Side-chain changes in a nanobody against a DUF4325 protein

The nanobody covered a surface made of the N-terminal strand and neighboring helical residues of its target, a DUF4325 domain-containing protein from Burkholderiales. All structures and binding changes described here were computed, not measured at the bench.

Target sequence: MSQTVIDFGKLEGPVFTGRPRGEQLRTKLGVDALDESDQVVEVKIPDTTYSVSSSFVLGLFGKSVVHAGSKQAFYEKFHFQTSQLFRDVVDTCVTRALQNKTLFDH

Starting nanobody: QVQLQESGGGLVQAGGSLRVSCAASGRSVDDYAIAWFRQAPGKEREFLAAMKMAILEIYGDSVRGRFTISRDYAKNSVDLQLDGLRPEDTAVYYCAALERLNFRNFEGSADYWGQGTQVTVSS

This is the structural model for those sequences.
Amino acid sequence: MSQTVIDFGKLEGPVFTGRPRGEQLRTKLGVDALDESDQVVEVKIPDTTYSVSSSFVLGLFGKSVVHAGSKQAFYEKFHFQTSQLFRDVVDTCVTRALQNKTLFDH
Amino acid sequence: QVQLQESGGGLVQAGGSLRVSCAASGRSVDDYAIAWFRQAPGKEREFLAAMKMAILEIYGDSVRGRFTISRDYAKNSVDLQLDGLRPEDTAVYYCAALERLNFRNFEGSADYWGQGTQVTVSS
């Protein structure tokens, strides 16, 4: 099994907000194809990152959460290497995505 | 169309290091996913690593922890740092550009190929 890494330390800017920006990054990286793969993904959010909003995470990974179908399945595929603060942001995104799947319809 | 040129191959003693580079002309390497492969005599071509937008890194199982893929903006290249080299790493190293990633078949998804650079590791 290959190792896949997404490194936020390589992204432009220390602030990551906005669902449209998250969606644009999702498209550019090809996360749809990653969701369909057997890849386990390491997601690094380094201490130098100033802010990541749940709306940005929703744009980037919200469809991945719905694809996985559960919180457990999502985290088994996407391993977040980050502080508790940013983990709480991701948990908020996961909860929203699973509670309101229509966010990704229409 | 993009044209790819590998460089940085050569002869190195076991335990040593080399850095191979995949430089693009005609287009930016950021327009593609860039993948590294190798082929030893009598063996099938093997996927090593790939990178998209300097952010997404993918490593094959056989080279995880020893090889590191990176983006060099000044050279418009994607480089592969080869550490802890062993005689069995001796091969021609190829880079390829992929317009669309296929995680089950990186080689089959390659749209453009470089010429290759020889890496030889002496015991």
């Amino acid at each position: 099994m290959s190792q896949t890494v997404i490194d936020f330390g390589k992204l432009e800017g220390p602030v990551f907000t906005g669902r449209p920006r998250g969606e644009q990054l999702r498209t550019k990286l090809g996360v749809d194809a990653l969701d369909e793969s057997d890849q386990v993904v390491e997601v690094k959010i380094p201490d130098t990152t100033y802010s990541v909003s749940s709306s940005f995470v929703l744009g980037l990974f919200g469809k991945s959460v719905v694809h996985a179908g559960s919180k457990q399945a999502f985290y088994e595929k996407f391993h977040f290497q980050t502080s508790q603060l940013f983990r709480d942001v991701v948990d908020t995104c996961v909860t929203r995505a699973l509670q309101n799947k229509t966010l990704f319809d229409h | 169309q993009v044209q790819l040129q590998e460089s940085g191959g050569g002869l190195v003693q076991a335990g040593g290091s080399l850095r191979v580079s995949c430089a693009a002309s005609g287009r930016s390497v950021d327009d593609y996913a860039i993948a590294w492969f190798r082929q030893a005599p009598g063996k099938e071509r093997e996927f090593l690593a790939a990178m998209k937008m300097a952010i997404l890194e993918i490593y094959g199982d056989s080279v995880r922890g020893r090889f590191t893929i990176s983006r060099d903006y000044a050279k418009n290249s994607v480089d592969l740092q080869l550490d802890g080299l062993r005689p069995e790493d001796t091969a021609v190293y190829y880079c390829a550009a992929l317009e669309r990633l296929n995680f089950r078949n990186f080689e089959g998804s390659a749209d453009y190929w470089g010429q290759g650079t020889q890496v030889t590791v002496s015991s």

Residues are numbered sequentially along each chain, not by an antibody scheme. In the starting model, the binder's CDR2 ran along the target strand, with I55, E57 and Y59 forming backbone hydrogen bonds to target D7, V5 and Q3, respectively. From CDR3, F103 lay against target A33, L34, S37 and Q39. Each round tested a change against the baseline, the best design up to that point.

The first round made I58S in CDR2, which was predicted to weaken binding. Isoleucine had rested against target T4, and serine formed a hydrogen bond to it instead, while binder L56 gained contact with target T4 and L29. The polar bond probably did not repay the loss of nonpolar surface over the strand. The starting design remained the baseline.

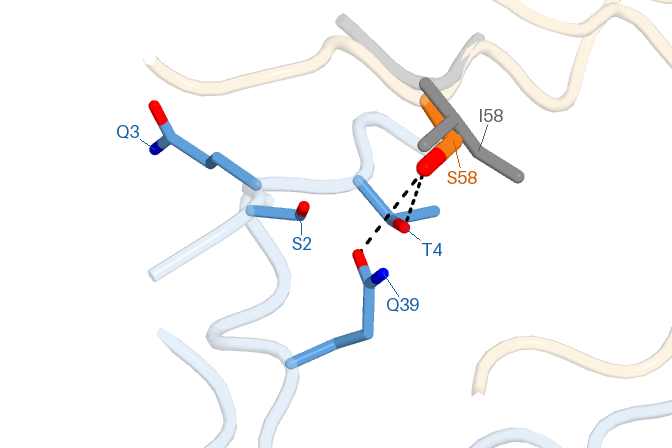
I58S near target Q3 and T4, with the old side chain in gray, the new one in orange and target residues in blue. Throughout, dashed lines are the polar contacts of just the one model drawn; a bond that most other predictions lack is treated as absent in the text.

K52M, also in CDR2, was strongly disfavored by the calculation. The lysine had only grazed target K28 and L29, yet with methionine the nanobody could not be placed reliably. Such light contacts did not explain so large an effect.

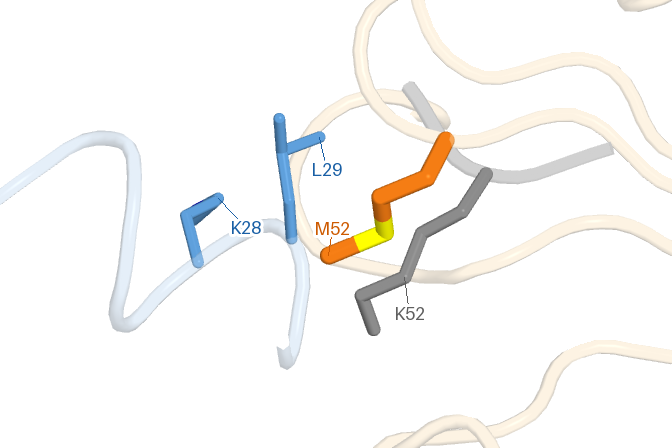
K52M beside target K28 and L29.

With F103M in CDR3, the modelled interaction got stronger. Methionine met the same target residues as phenylalanine: A33 and L34 in a helix, and the loop residues S37 and Q39. A flexible nonpolar chain may have followed this surface better than a rigid ring. F103M was carried into the baseline.

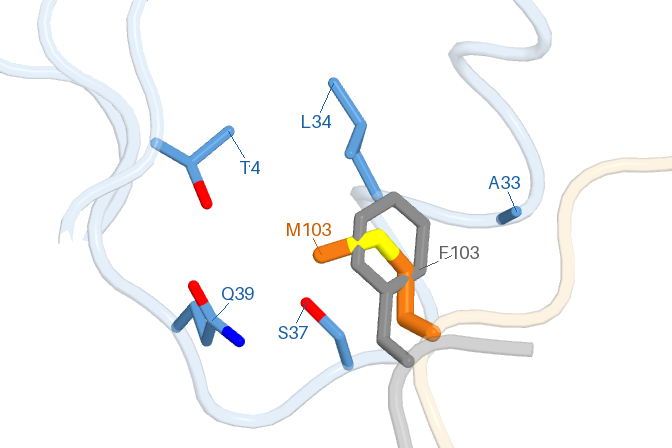
F103M among target A33, L34, S37 and Q39.

M53E in CDR2 was predicted to destabilize the complex greatly. Glutamate kept methionine's contacts with target K28 and L29, and binder D61, in the framework, gained a hydrogen bond to target S2. An acid might seem a natural partner for K28, but no salt bridge appeared. Partly burying an unpaired charge beside a leucine was a plausible cost.

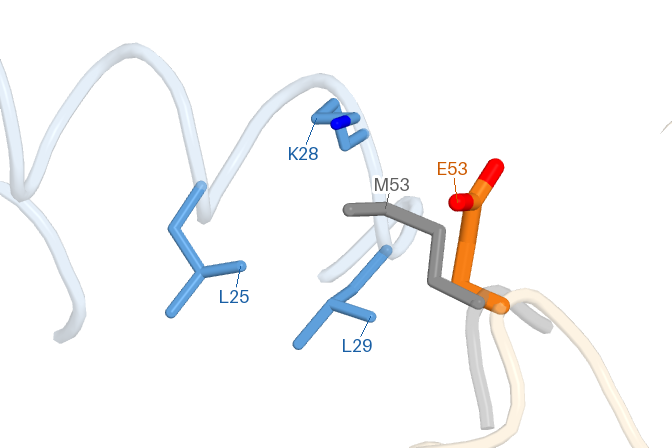
M53E with target L25, K28 and L29.

The next round tried L56Q in CDR2, and the modelled interaction got much weaker. Leucine had made only faint contact with target T4, V5, I6, L29 and L34, and glutamine left no dependable binding arrangement. Those neighbors form a largely nonpolar patch between strand and helix, where an amide would probably struggle to replace its hydrogen bonds to water.

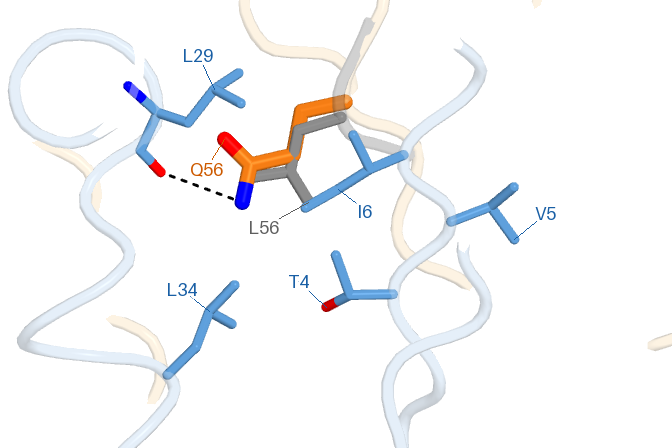
L56Q facing target T4, V5, I6, L29 and L34.

K52E reversed a charge in CDR2 and was predicted to weaken binding sharply. In this baseline the lysine leaned on target L29, whereas the glutamate variant had no well-defined position on the target. Since neutral methionine had also fared badly, losing lysine's amino group may have mattered apart from adding a negative charge.

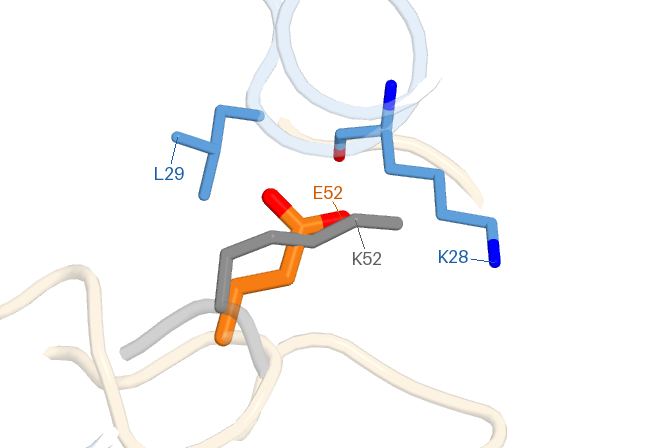
K52E next to target K28 and L29.

I55V in CDR2 was favored by the calculation. Valine, one carbon smaller, preserved the backbone hydrogen bond with target D7 and the contacts with K10, L11 and L29. Binder D61 also gained a hydrogen bond to target S2. The unchanged local partners offered no clear explanation, though the smaller branched side chain may have fitted more easily. The baseline became I55V/F103M.

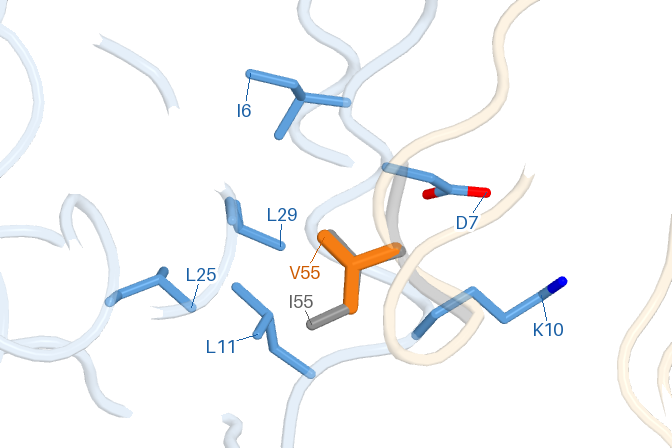
I55V with target D7, K10, L11 and L29.

E57N, further along CDR2, was predicted to stabilize the complex. The glutamate had formed a salt bridge with target K10 in the starting model, but in the current baseline it sat near the like charge of target D7. Asparagine kept the backbone hydrogen bond to target V5 and probably relieved that repulsion. Binder K52 also gained a hydrogen bond to the backbone of target K28. E57N joined the baseline.

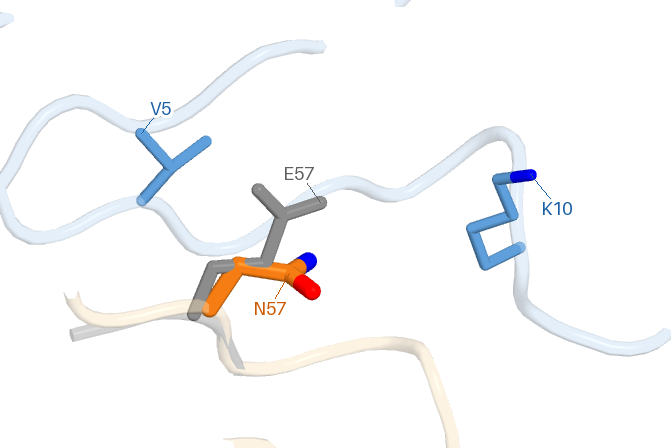
E57N near target V5 and K10.

After M53L in CDR2, the modelled interaction got weaker. Methionine had contacted target K28, and leucine reached L29 as well, but binder K52 lost its hydrogen bond to the K28 backbone. The branched side chain may have nudged the loop, costing more than the added contact returned.

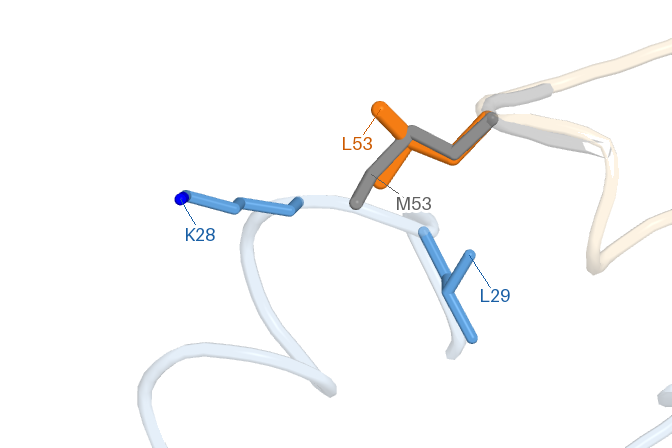
M53L beside target K28 and L29.

M103I in CDR3 was heavily disfavored by the calculation. Isoleucine retained target A33, L34 and Q39 but no longer reached S37. Elsewhere, binder K52 lost its hydrogen bond to target K28, binder D61 its packing against target S2, and binder L101 its contact with target A33. These scattered losses suggested that branching close to the backbone altered how the whole nanobody sat.

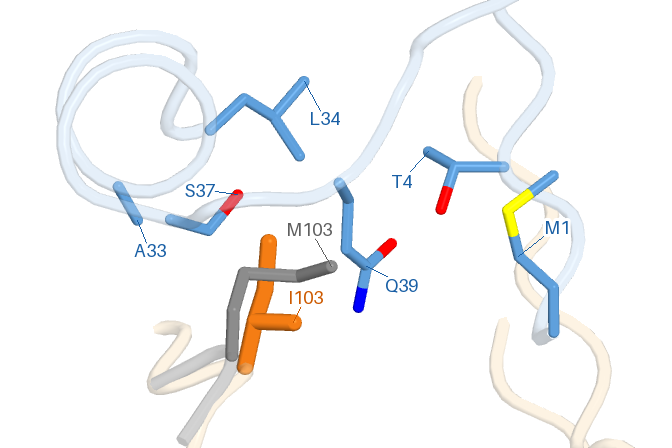
M103I among target A33, L34, S37 and Q39.

F106M, also in CDR3, left predicted binding about the same. Neither side chain touched the target consistently, which probably explained the indifference. The change was not kept.

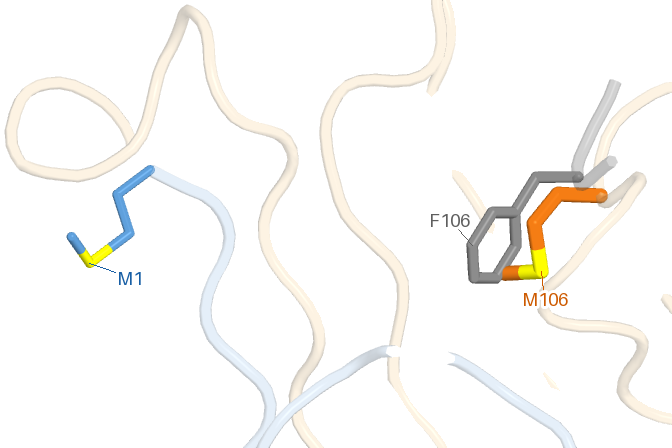
F106M shown with target M1.

V55N in CDR2 was predicted to weaken binding severely. Valine had paired its backbone with target D7 and nestled against K10, L11 and L29, but the asparagine variant gave no trustworthy placement. Asparagine is similar in size, so its polarity next to the target's leucines was a likely cause, perhaps along with its lower preference for strand conformations.

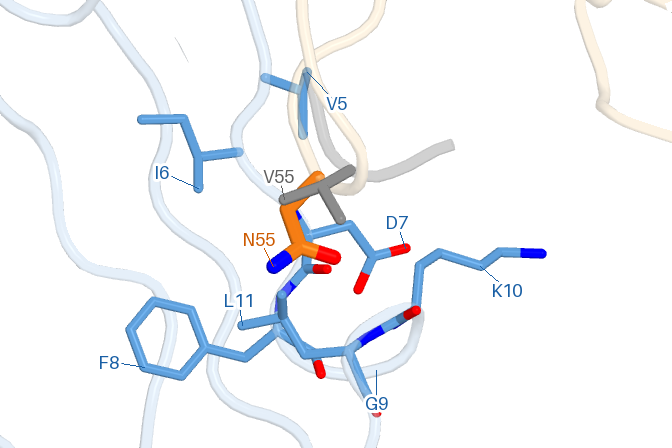
V55N, laid onto the earlier design's pose, with target I6, D7, K10 and L11.

With M103W in CDR3, the modelled interaction became far weaker. Tryptophan kept target A33 and L34 and hydrogen-bonded to the L29 backbone, but gave up S37 and Q39. Binder L56, R64 and L101 gained contacts with target I6, Q3 and L29, respectively, while the K52, D61 and L101 interactions lost with M103I disappeared again. The bulky ring seemed to shift the interface into a poorer fit despite the new contacts.

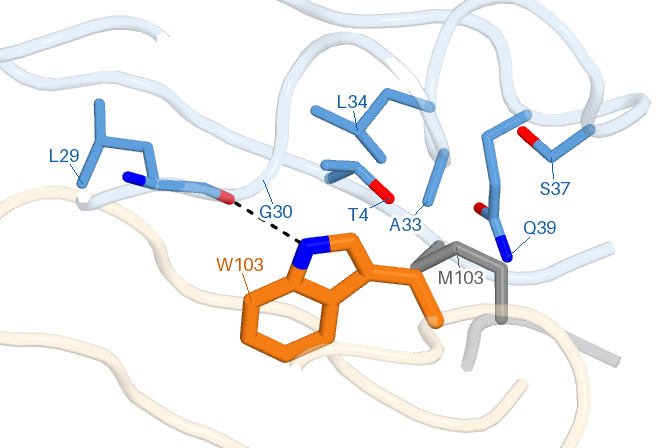
M103W with target L29, A33, L34, S37 and Q39.

F106Y added a hydroxyl group in CDR3 and made no appreciable difference to the calculation. Like phenylalanine and methionine, tyrosine found no lasting partner on the target. The baseline kept F106.

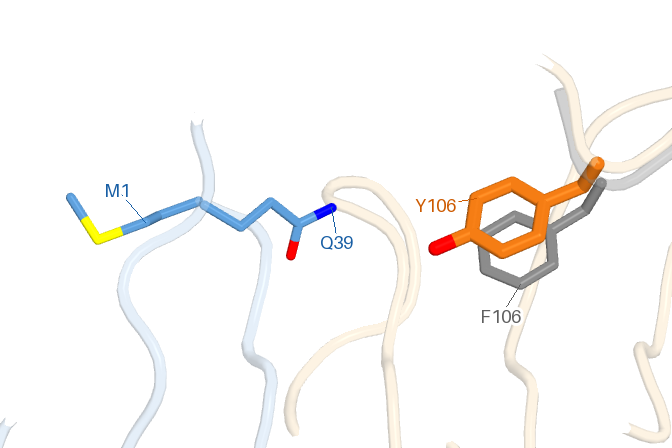
F106Y shown with target M1 and Q39.

L101H in CDR3 was predicted to destabilize the complex markedly. Leucine had covered target A33, and with histidine the binding arrangement became uncertain. Alanine's side chain offers only a methyl group, which probably suited an aliphatic partner better than a polar ring.

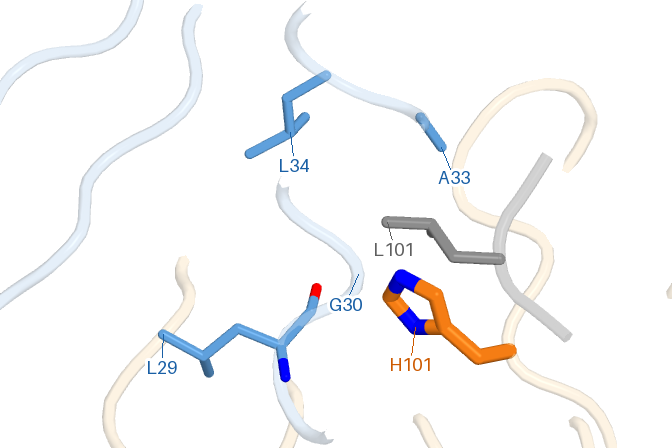
L101H near target L29, G30, A33 and L34.

K52W in CDR2 was strongly disfavored by the calculation. Lysine had lain against target L29 while donating a hydrogen bond to the K28 backbone, and the tryptophan variant could not be positioned with confidence. Together with the methionine and glutamate results, this suggested a need for a slender chain with a positive, hydrogen-bonding tip.

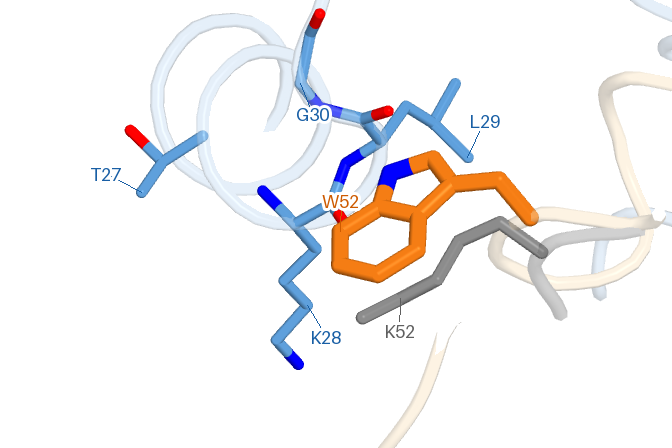
K52W, laid onto the earlier design's pose, with target T27, K28, L29 and G30.

The best design of the series was I55V/E57N/F103M. It was predicted to bind far more strongly than the starting nanobody, and its interface was modelled with confidence.

Final nanobody: QVQLQESGGGLVQAGGSLRVSCAASGRSVDDYAIAWFRQAPGKEREFLAAMKMAVLNIYGDSVRGRFTISRDYAKNSVDLQLDGLRPEDTAVYYCAALERLNMRNFEGSADYWGQGTQVTVSS

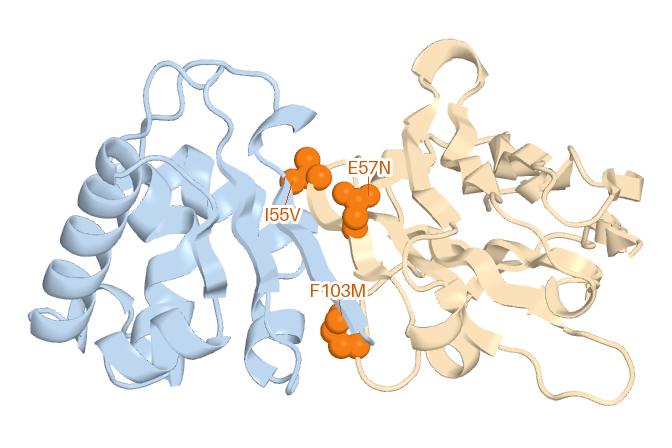
The final complex, with the target in pale blue, the binder in pale orange and the side chains changed by I55V/E57N/F103M as orange spheres.

For this target, the predictions favored a CDR2 whose backbone paired with the N-terminal strand through binder positions 55, 57 and 59, supported by nonpolar side chains. Valine was preferred at 55 against target K10, L11 and L29, leucine at 56 against L34, and isoleucine at 58 over T4. At binder position 57, neutral asparagine was preferred to an acid near target D7. Facing target K28 and L29, the binder did best with lysine at 52 and methionine at 53.

In CDR3, the predictions favored leucine at 101 over target A33 and a flexible, unbranched methionine at 103 spanning target A33, L34, S37 and Q39, while binder position 106 tolerated both replacements tried. They argued against replacing binder K52, against polar or charged side chains at 53, 55, 56, 58 and 101, and against a bulky ring or early branching at 103. An added hydrogen bond or contact did not by itself mean stronger predicted binding, particularly when existing interactions were lost in exchange.